Engineer: This site mixes greasy side chains with charges and backbone groups, mostly on strands, and a binder must cover the first without stranding the others. The target is a DUF4442 domain-containing protein from Oligoflexus, and the binder is an 84-residue helical minibinder.

Target: MALKLQGLMTRIRGWNDGSRNVAREGWDHLSRVPRGKQIFSYLIGRYAPYTGTIGAVVEELREGHSEVSLQDNPKIRNHLQSIHAVALANLAELTGNIALSYSMPPDARFIVSKMEIEYLKKARGKVTGICDCPIPTSNERKTWLVPVDIFNEAGEIVCTAVLHSLVGPKK

Starting binder: MGREITEEELLELRKARMQIMQAAAEGKDVSEAKKRLRETFLALLAEVLGEELDDDDLAARIKEYVKKLKKAGGLYVVYRFLNS

In silico complex, binder last:
């Protein structure tokens, strides 16, 4: 585990010249190995510590699409024993951001300038964020709307979100 | 229940919603695109539910369908979008 992670981290650092999509390369390699989804999700938490605080797991990732699960646990609950609204917002942002990161050209970057979120039902138990996002074909400066829907295990919608993601050239 | 909705059908509904949202945010007139999505959505629901649609009950029927086929939660999301 440690030697494979170190080798992967070294390759990721070498890819940061705008010729490779780091999220795509990381997922395409890791999703093929045992516990690779968990390793990929752990690495996201290393790069973005606040994102990692909810312990989410990227379950599916492909061009224009992501699915990210979040297991209910005491650390992310509110005082009413439901998943905290801010944890759901974290999940929505992760779900949308990882889909866009995978889908956009390797010479693009983005920032989220706005997030619209609506809480529709109390969330308990495992929840899953699903994103069907746009696929930018260039690094042209443009705001893309990235919708994310969060469902409970019963298939009920608990939260809807739209990320406003400003895509543009890397430095 | 008339039949199971497919993953491809769910995907196409979600992509259409996303594309309409994007076009609206760019200031484009989306009324025709929303009309086409509504027509596609209602035709699909009639097949999936296996019965004639009734506007008064449609949200409840979709929720009951999702209870039986949990992957179909996206149907309710698209329903909410079309009635927003």
């Amino acid at each position: 585990m440690a030697l494979k992670l170190q080798g992967l981290m070294t390759r990721i650092r070498g890819w940061n010249d705008g010729s490779r999509n780091v999220a795509r390369e990381g997922w395409d390699h890791l999703s093929r190995v045992p516990r690779g989804k968990q390793i990929f999700s752990y690495l996201i938490g290393r790069y973005a510590p606040y994102t990692g605080t909810i312990g989410a797991v990227v379950e599916e990732l492909r061009e224009g699409h992501s699915e990210v699960s979040l297991q209910d646990n005491p650390k992310i609950r509110n005082h009413l024993q439901s998943i905290h609204a801010v944890a759901l917002a974290n999940l929505a942002e992760l779900t949308g951001n990882i889909a866009l990161s995978y889908s956009m050209p390797p010479d693009a970057r983005f920032i989220v300038s706005k997030m619209e979120i609506e809480y529709l039902k109390k969330a308990r138990g495992k929840v899953t964020g699903i994103c069907d996002c746009p696929i930018p074909t260039s690094n042209e400066r443009k705001t893309w709307l990235v919708p994310v829907d969060i469902f409970n295990e019963a298939g009920e919608i608990v939260c809807t979100a739209v990320l406003h993601s400003l895509v543009g050239p890397k430095k | 229940m008339g039949r199971e909705i497919t993953e491809e059908e769910l995907l196409e509904l979600r992509k259409a919603r996303m594309q309409i949202m994007q076009a609206a945010a760019e200031g484009k007139d989306v009324s025709e695109a929303k009309k086409r999505l509504r027509e596609t959505f209602l035709a699909l629901l009639a097949e999936v539910l296996g019965e004639e649609l009734d506007d008064d009950d449609l949200a409840a029927r979709i929720k009951e369908y999702v209870k039986k086929l949990k992957k179909a939660g996206g149907l309710y999301v698209v329903y909410r979008f079309l009635n927003s």

Analyst: All structures and binding effects here are computed, not measured, and may be mistaken. Each mutant is compared with the incumbent, the best design so far.

Engineer: In the binder's first helix, Leu11 grazes target Asp132 and Met18 packs on target Cys133, Pro134 and Pro147. In a binder loop, Lys70 rests on target Ala154. If I introduce Leu11Phe/Met18Phe/Lys70Ala, does binding go down?

Analyst: Yes, it's predicted to drop. Both phenylalanines pack on Asp132, and Phe18 keeps methionine's partners, but Ala70 makes no lasting contact. Crowding a carboxylate with rings or losing the loop contact could each be responsible.

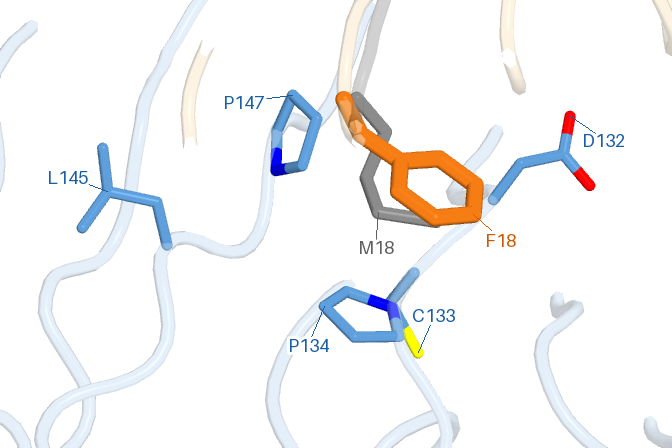
Met18Phe near target Asp132, Cys133, Pro134 and Pro147, with the old side chain gray, the new one orange and target residues blue. Here and below, any dashes link polar atoms that lie close in one sampled model; the text counts only contacts that most of the models share.

Engineer: Binder Gln22 hydrogen-bonds to the backbone of target Thr143 and Leu145 and packs on Trp144. What's the likely effect of Gln22Tyr?

Analyst: Likely a large loss in binding, with no reliable placement of the binder. Glutamine's amide can both donate and accept hydrogen bonds along a strand, a geometry tyrosine probably can't match.

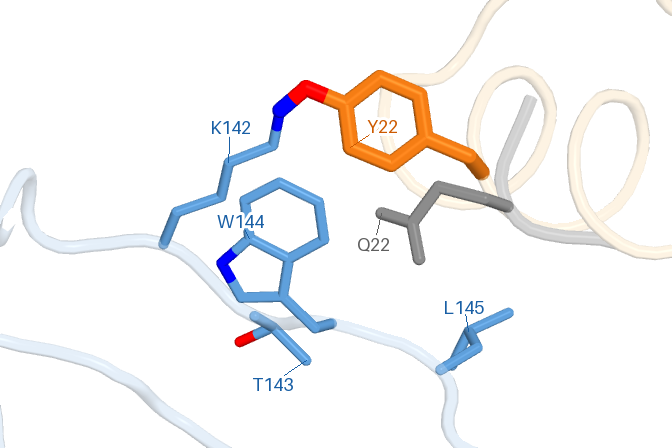
Gln22Tyr beside target Thr143, Trp144 and Leu145.

Engineer: In the binder's fourth helix, Tyr76 touches target Ile157, Val77 sits on Asp149, Phe151 and Ile157, and Arg80 pairs with Glu118 while packing on Leu120. Judge Tyr76Gln/Val77Ile/Arg80Phe: does binding drop?

Analyst: Yes, steeply, in the prediction. The packing partners remain, and hydrogen bonds appear from Gln76 to the Ile157 backbone and from binder Arg17 to target Thr160. But Phe80 can't form the salt bridge, a plausible cause that this combination doesn't isolate.

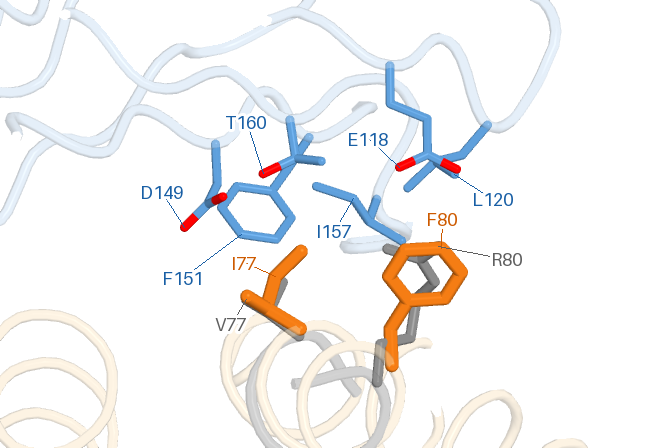
Val77Ile and Arg80Phe with target Glu118, Leu120, Asp149, Phe151 and Ile157.

Engineer: Binder Met21, in the first helix, lies against target Pro147 and Val162. Quick sanity check on Met21Ala: gain, loss, or wash?

Analyst: A large predicted loss, and the binding mode becomes uncertain. A lone methyl group presumably can't reach across that hydrophobic patch.

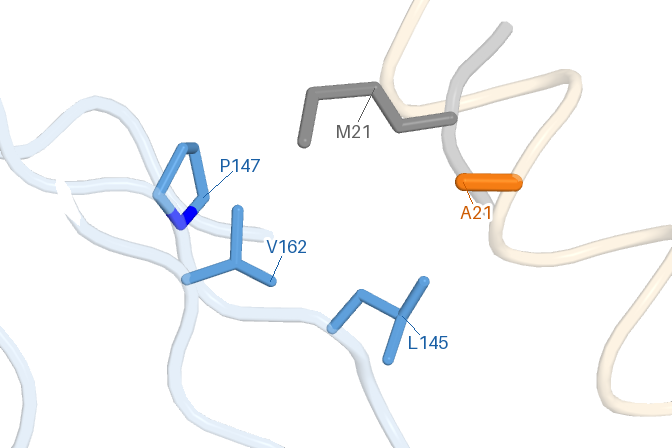
Met21Ala facing target Leu145, Pro147 and Val162.

Engineer: On the same helix, Arg14 packs on target Asp132 and forms a salt bridge with it. What verdict would you give Arg14Glu?

Analyst: Strongly unfavourable; computed binding falls and no dependable pose emerges. Putting an acid opposite an acid likely turns attraction into repulsion.

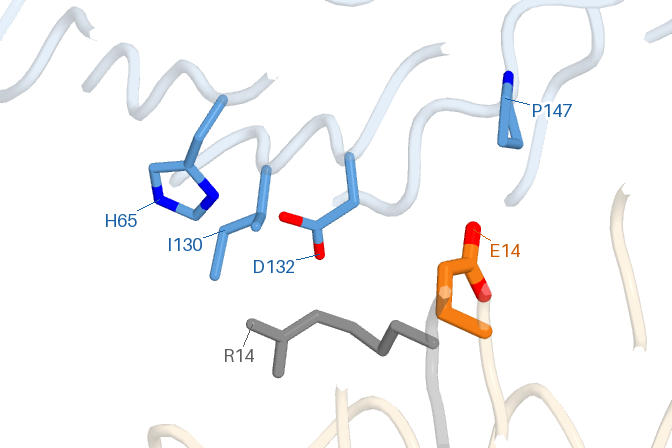
Arg14Glu near target His65, Ile130 and Asp132.

Engineer: Back to binder Met21, over target Pro147 and Val162. Is Met21Tyr something I'd regret ordering?

Analyst: Probably; predicted binding gets much worse. Tyrosine keeps both partners and adds target Leu145, so the contacts don't explain it. Given the alanine result, I infer that the patch needs both reach and flexibility.

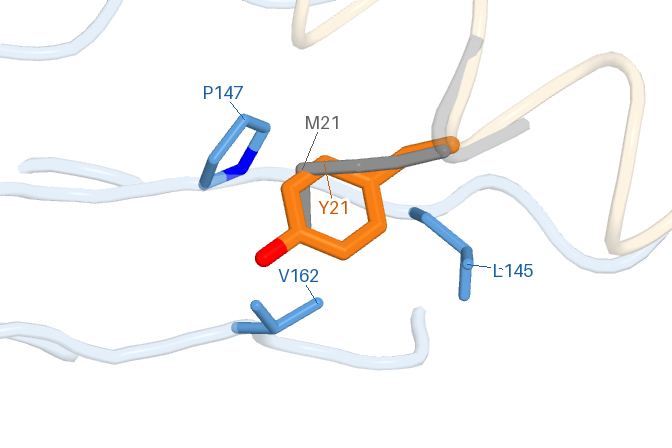
Met21Tyr against target Leu145, Pro147 and Val162.

Engineer: Binder Arg14 still pairs with target Asp132. If I introduce Arg14Tyr, does binding go down?

Analyst: Yes, it's expected to drop. Tyrosine packs on Asp132 without a salt bridge, and binder Met21 loses target Val162. A neutral residue costs less than glutamate does, which suggests that charge matters here.

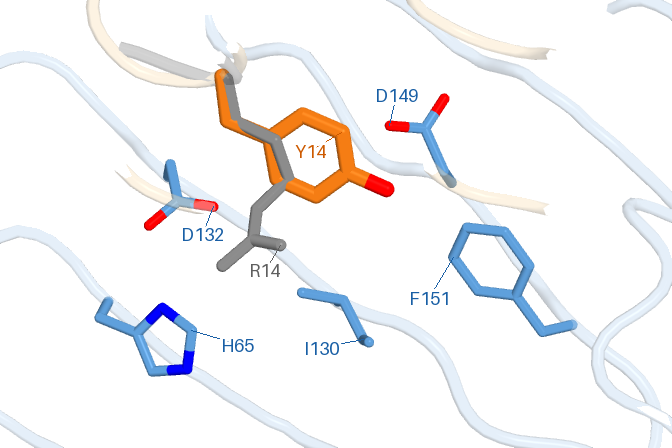
Arg14Tyr near target His65, Ile130 and Asp132.

Engineer: What's the likely effect of Lys70Met alone, where the binder's loop rests on target Ala154?

Analyst: Likely a loss in binding. Methionine only brushes target Ala154, Gly155 and Glu156. The loop may sit less snugly, and losing a positive charge near acidic residues could contribute.

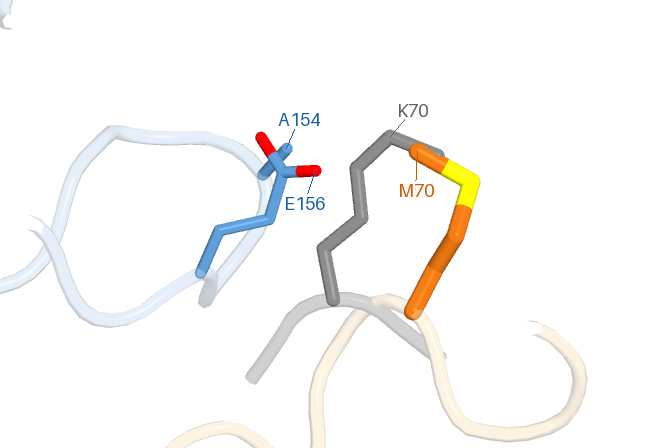
Lys70Met near target Ala154 and Glu156, with the old binder laid onto the new pose.

Engineer: Lys15, in the binder's first helix, has no consistent target contact. Judge Lys15Arg: does binding drop?

Analyst: No, it's predicted to climb, and this mutant becomes the incumbent. Arg15 hydrogen-bonds to the backbone of target Gly64 and Cys133. Its broad guanidinium group offers several donors, probably letting it bridge carbonyls that lysine's single amine can't hold together.

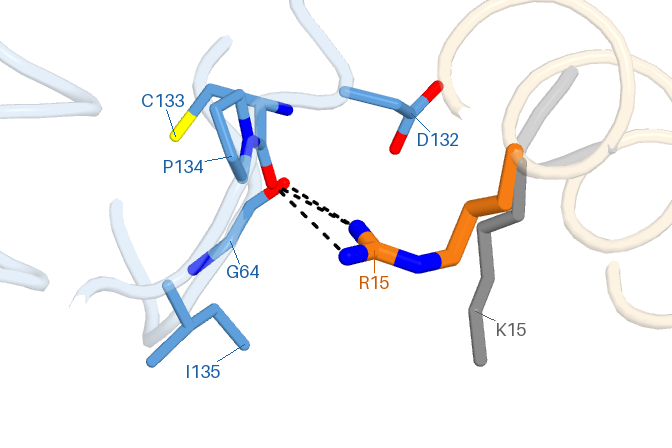
Lys15Arg among target Gly64, Asp132, Cys133 and Pro134.

Engineer: With Arg15 carried forward, binder Leu11 packs on target Asp132. Binder Lys70 meets target Ala154, and Val77 covers Asp149, Phe151 and Ile157. Leu11Phe/Lys70Arg/Val77Gln: gain, loss, or wash?

Analyst: A large computed loss. Phe11 stays on Asp132, and Arg70 adds packing and a backbone hydrogen bond with target Glu153. Gln77 hydrogen-bonds to target Asp149 and Thr160 but loses Phe151. Those bonds may not repay the lost hydrophobic contact, though any of the swaps could be at fault.

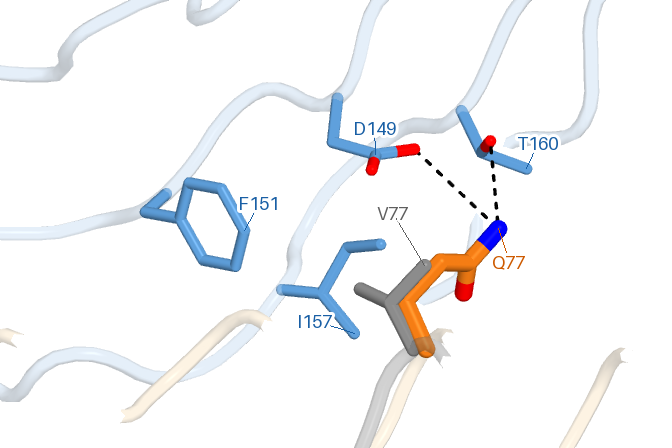
Val77Gln with target Asp149, Phe151, Ile157 and Thr160.

Engineer: In the binder's first helix, Arg17 pairs with target Asp149, Met18 covers Cys133, Pro134 and Pro147, and Met21 covers Pro147 and Val162. What's your verdict on Arg17Lys/Met18Leu/Met21Tyr?

Analyst: Strongly unfavourable; predicted binding falls and the binder has no convincing placement. Met21Tyr is already costly alone, so this says little about the two conservative swaps.

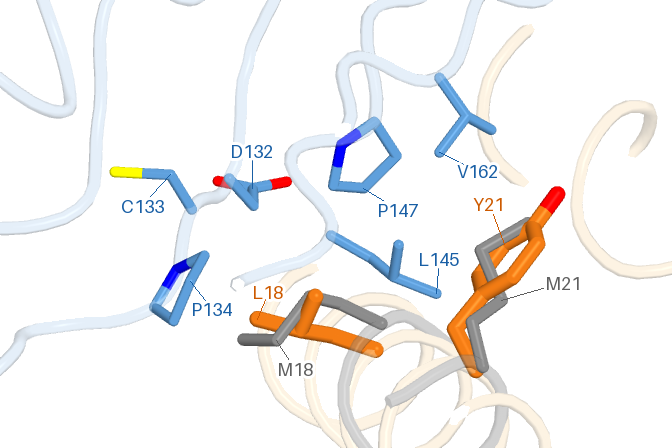
Met18Leu and Met21Tyr near target Cys133, Pro134, Pro147 and Val162.

Engineer: Would I regret ordering Leu11Tyr alone, where the binder's leucine packs on target Asp132?

Analyst: Probably; modelled binding gets worse. Tyrosine keeps that contact, binder Arg14 gains target Ile130, and binder Gly73 forms a backbone hydrogen bond with target Gly155. However, binder Val66 loses Gly155 and Val77 loses target Phe151. Such distant changes suggest that the ring shifts the whole binder.

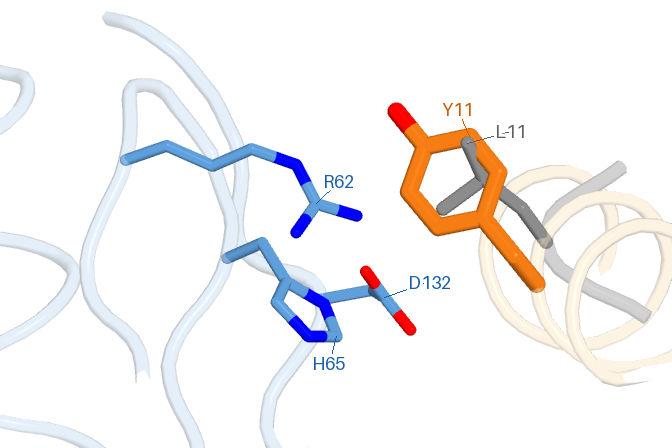
Leu11Tyr near target Arg62, His65 and Asp132.

Engineer: Binder Leu11 touches target Asp132, Glu26 at the first helix's far end pairs with target Lys142, and Tyr76 lies on target Ile157. If I introduce Leu11Phe/Glu26Tyr/Tyr76Arg, does binding go down?

Analyst: Yes, it's predicted to drop sharply. Phe11 and Arg76 keep their partners, while Tyr26 trades the salt bridge for packing on Lys142 and a hydrogen bond to target Thr143's backbone. Binder Gln22 gains packing and binder Gly73 bonds to target Gly155, but Gln22 loses its Thr143 bond and Arg15 loses both backbone bonds. That disrupted polar network may be the cost, though no single swap can be blamed.

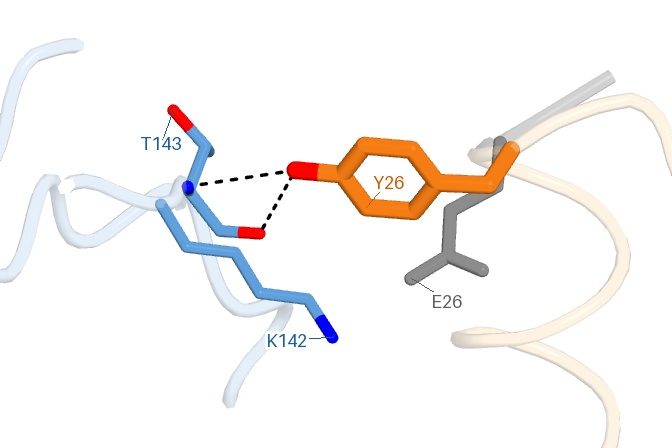
Glu26Tyr beside target Lys142 and Thr143.

Engineer: Binder Lys70 rests on target Ala154. In the fourth helix, Gly74 grazes target Phe151 and Tyr76 packs on Ile157. What's the likely effect of Lys70Pro/Gly74Ser/Tyr76Met?

Analyst: Likely a gain in binding, so all three join Arg15 in the incumbent. Each keeps its predecessor's contact, and binder Arg14 adds target Ile130, which hardly explains the gain. Proline might stiffen the loop and replacing glycine might steady the helix, but credit belongs to the set.

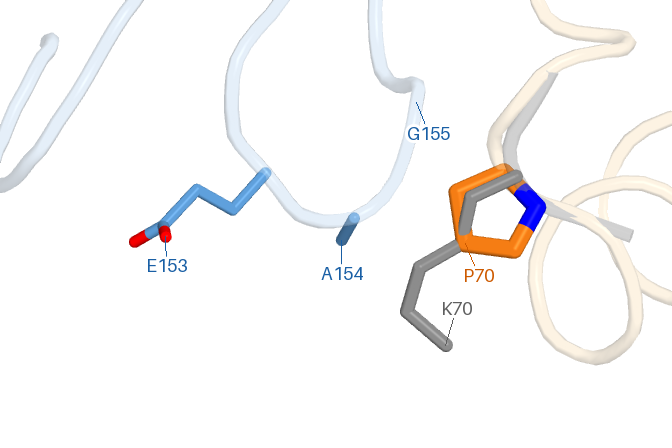
Lys70Pro beside target Glu153, Ala154 and Gly155.

Engineer: Binder Gln22 holds the backbone of target Thr143 and Leu145 and touches Trp144. Judge Gln22Trp: does binding drop?

Analyst: Yes, heavily, by the prediction. Tryptophan packs on target Cys133, Pro134 and Leu145 and keeps the Leu145 hydrogen bond, but loses Thr143 and Trp144. Binder Arg15 also loses both backbone bonds. As with tyrosine, a bulky ring seems a poor substitute for the slim amide.

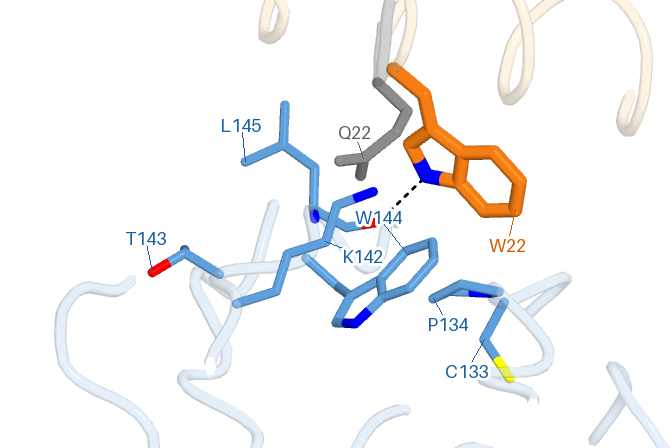
Gln22Trp among target Cys133, Pro134, Thr143, Trp144 and Leu145.

Engineer: Which design comes out best overall?

Analyst: Lys15Arg/Lys70Pro/Gly74Ser/Tyr76Met, which has a confidently modelled interface and is predicted to bind better than the start.

Final binder: MGREITEEELLELRRARMQIMQAAAEGKDVSEAKKRLRETFLALLAEVLGEELDDDDLAARIKEYVKKLPKAGSLMVVYRFLNS

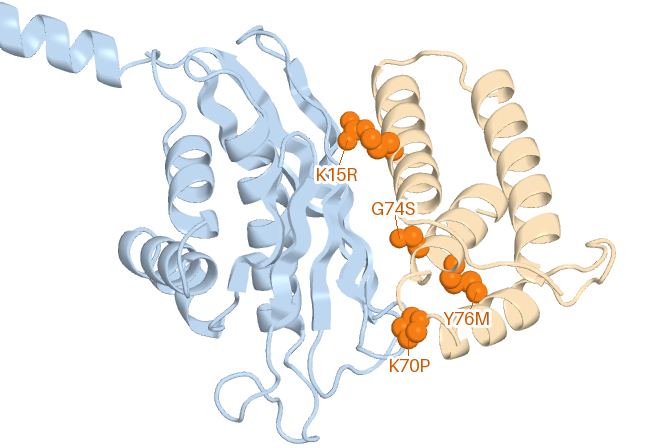
The final complex, with the target pale blue, the binder pale orange and side chains that differ from the start as orange spheres.

Engineer: So what does this target want from a binder?

Analyst: The predictions favour a first helix with Arg14 against target Asp132, Arg15 reaching the Gly64 and Cys133 backbone, flexible Met21 over Pro147 and Val162, and the Gln22 amide on the Thr143 and Leu145 backbone. Single swaps support each of those.

Less certainly, they favour keeping binder Arg17, Glu26 and Arg80 paired with target Asp149, Lys142 and Glu118 respectively, and binder Met18 and Val77 hydrophobic. Binder Pro70, Ser74 and Met76 are favoured as a group near the target's Ala154 loop.

Avoid aromatic rings at binder positions 11, 14, 21 and 22, an acid at 14, alanine at 21 and methionine at 70. On this surface, extra contacts often accompany weaker predicted binding, especially when existing polar pairings are lost.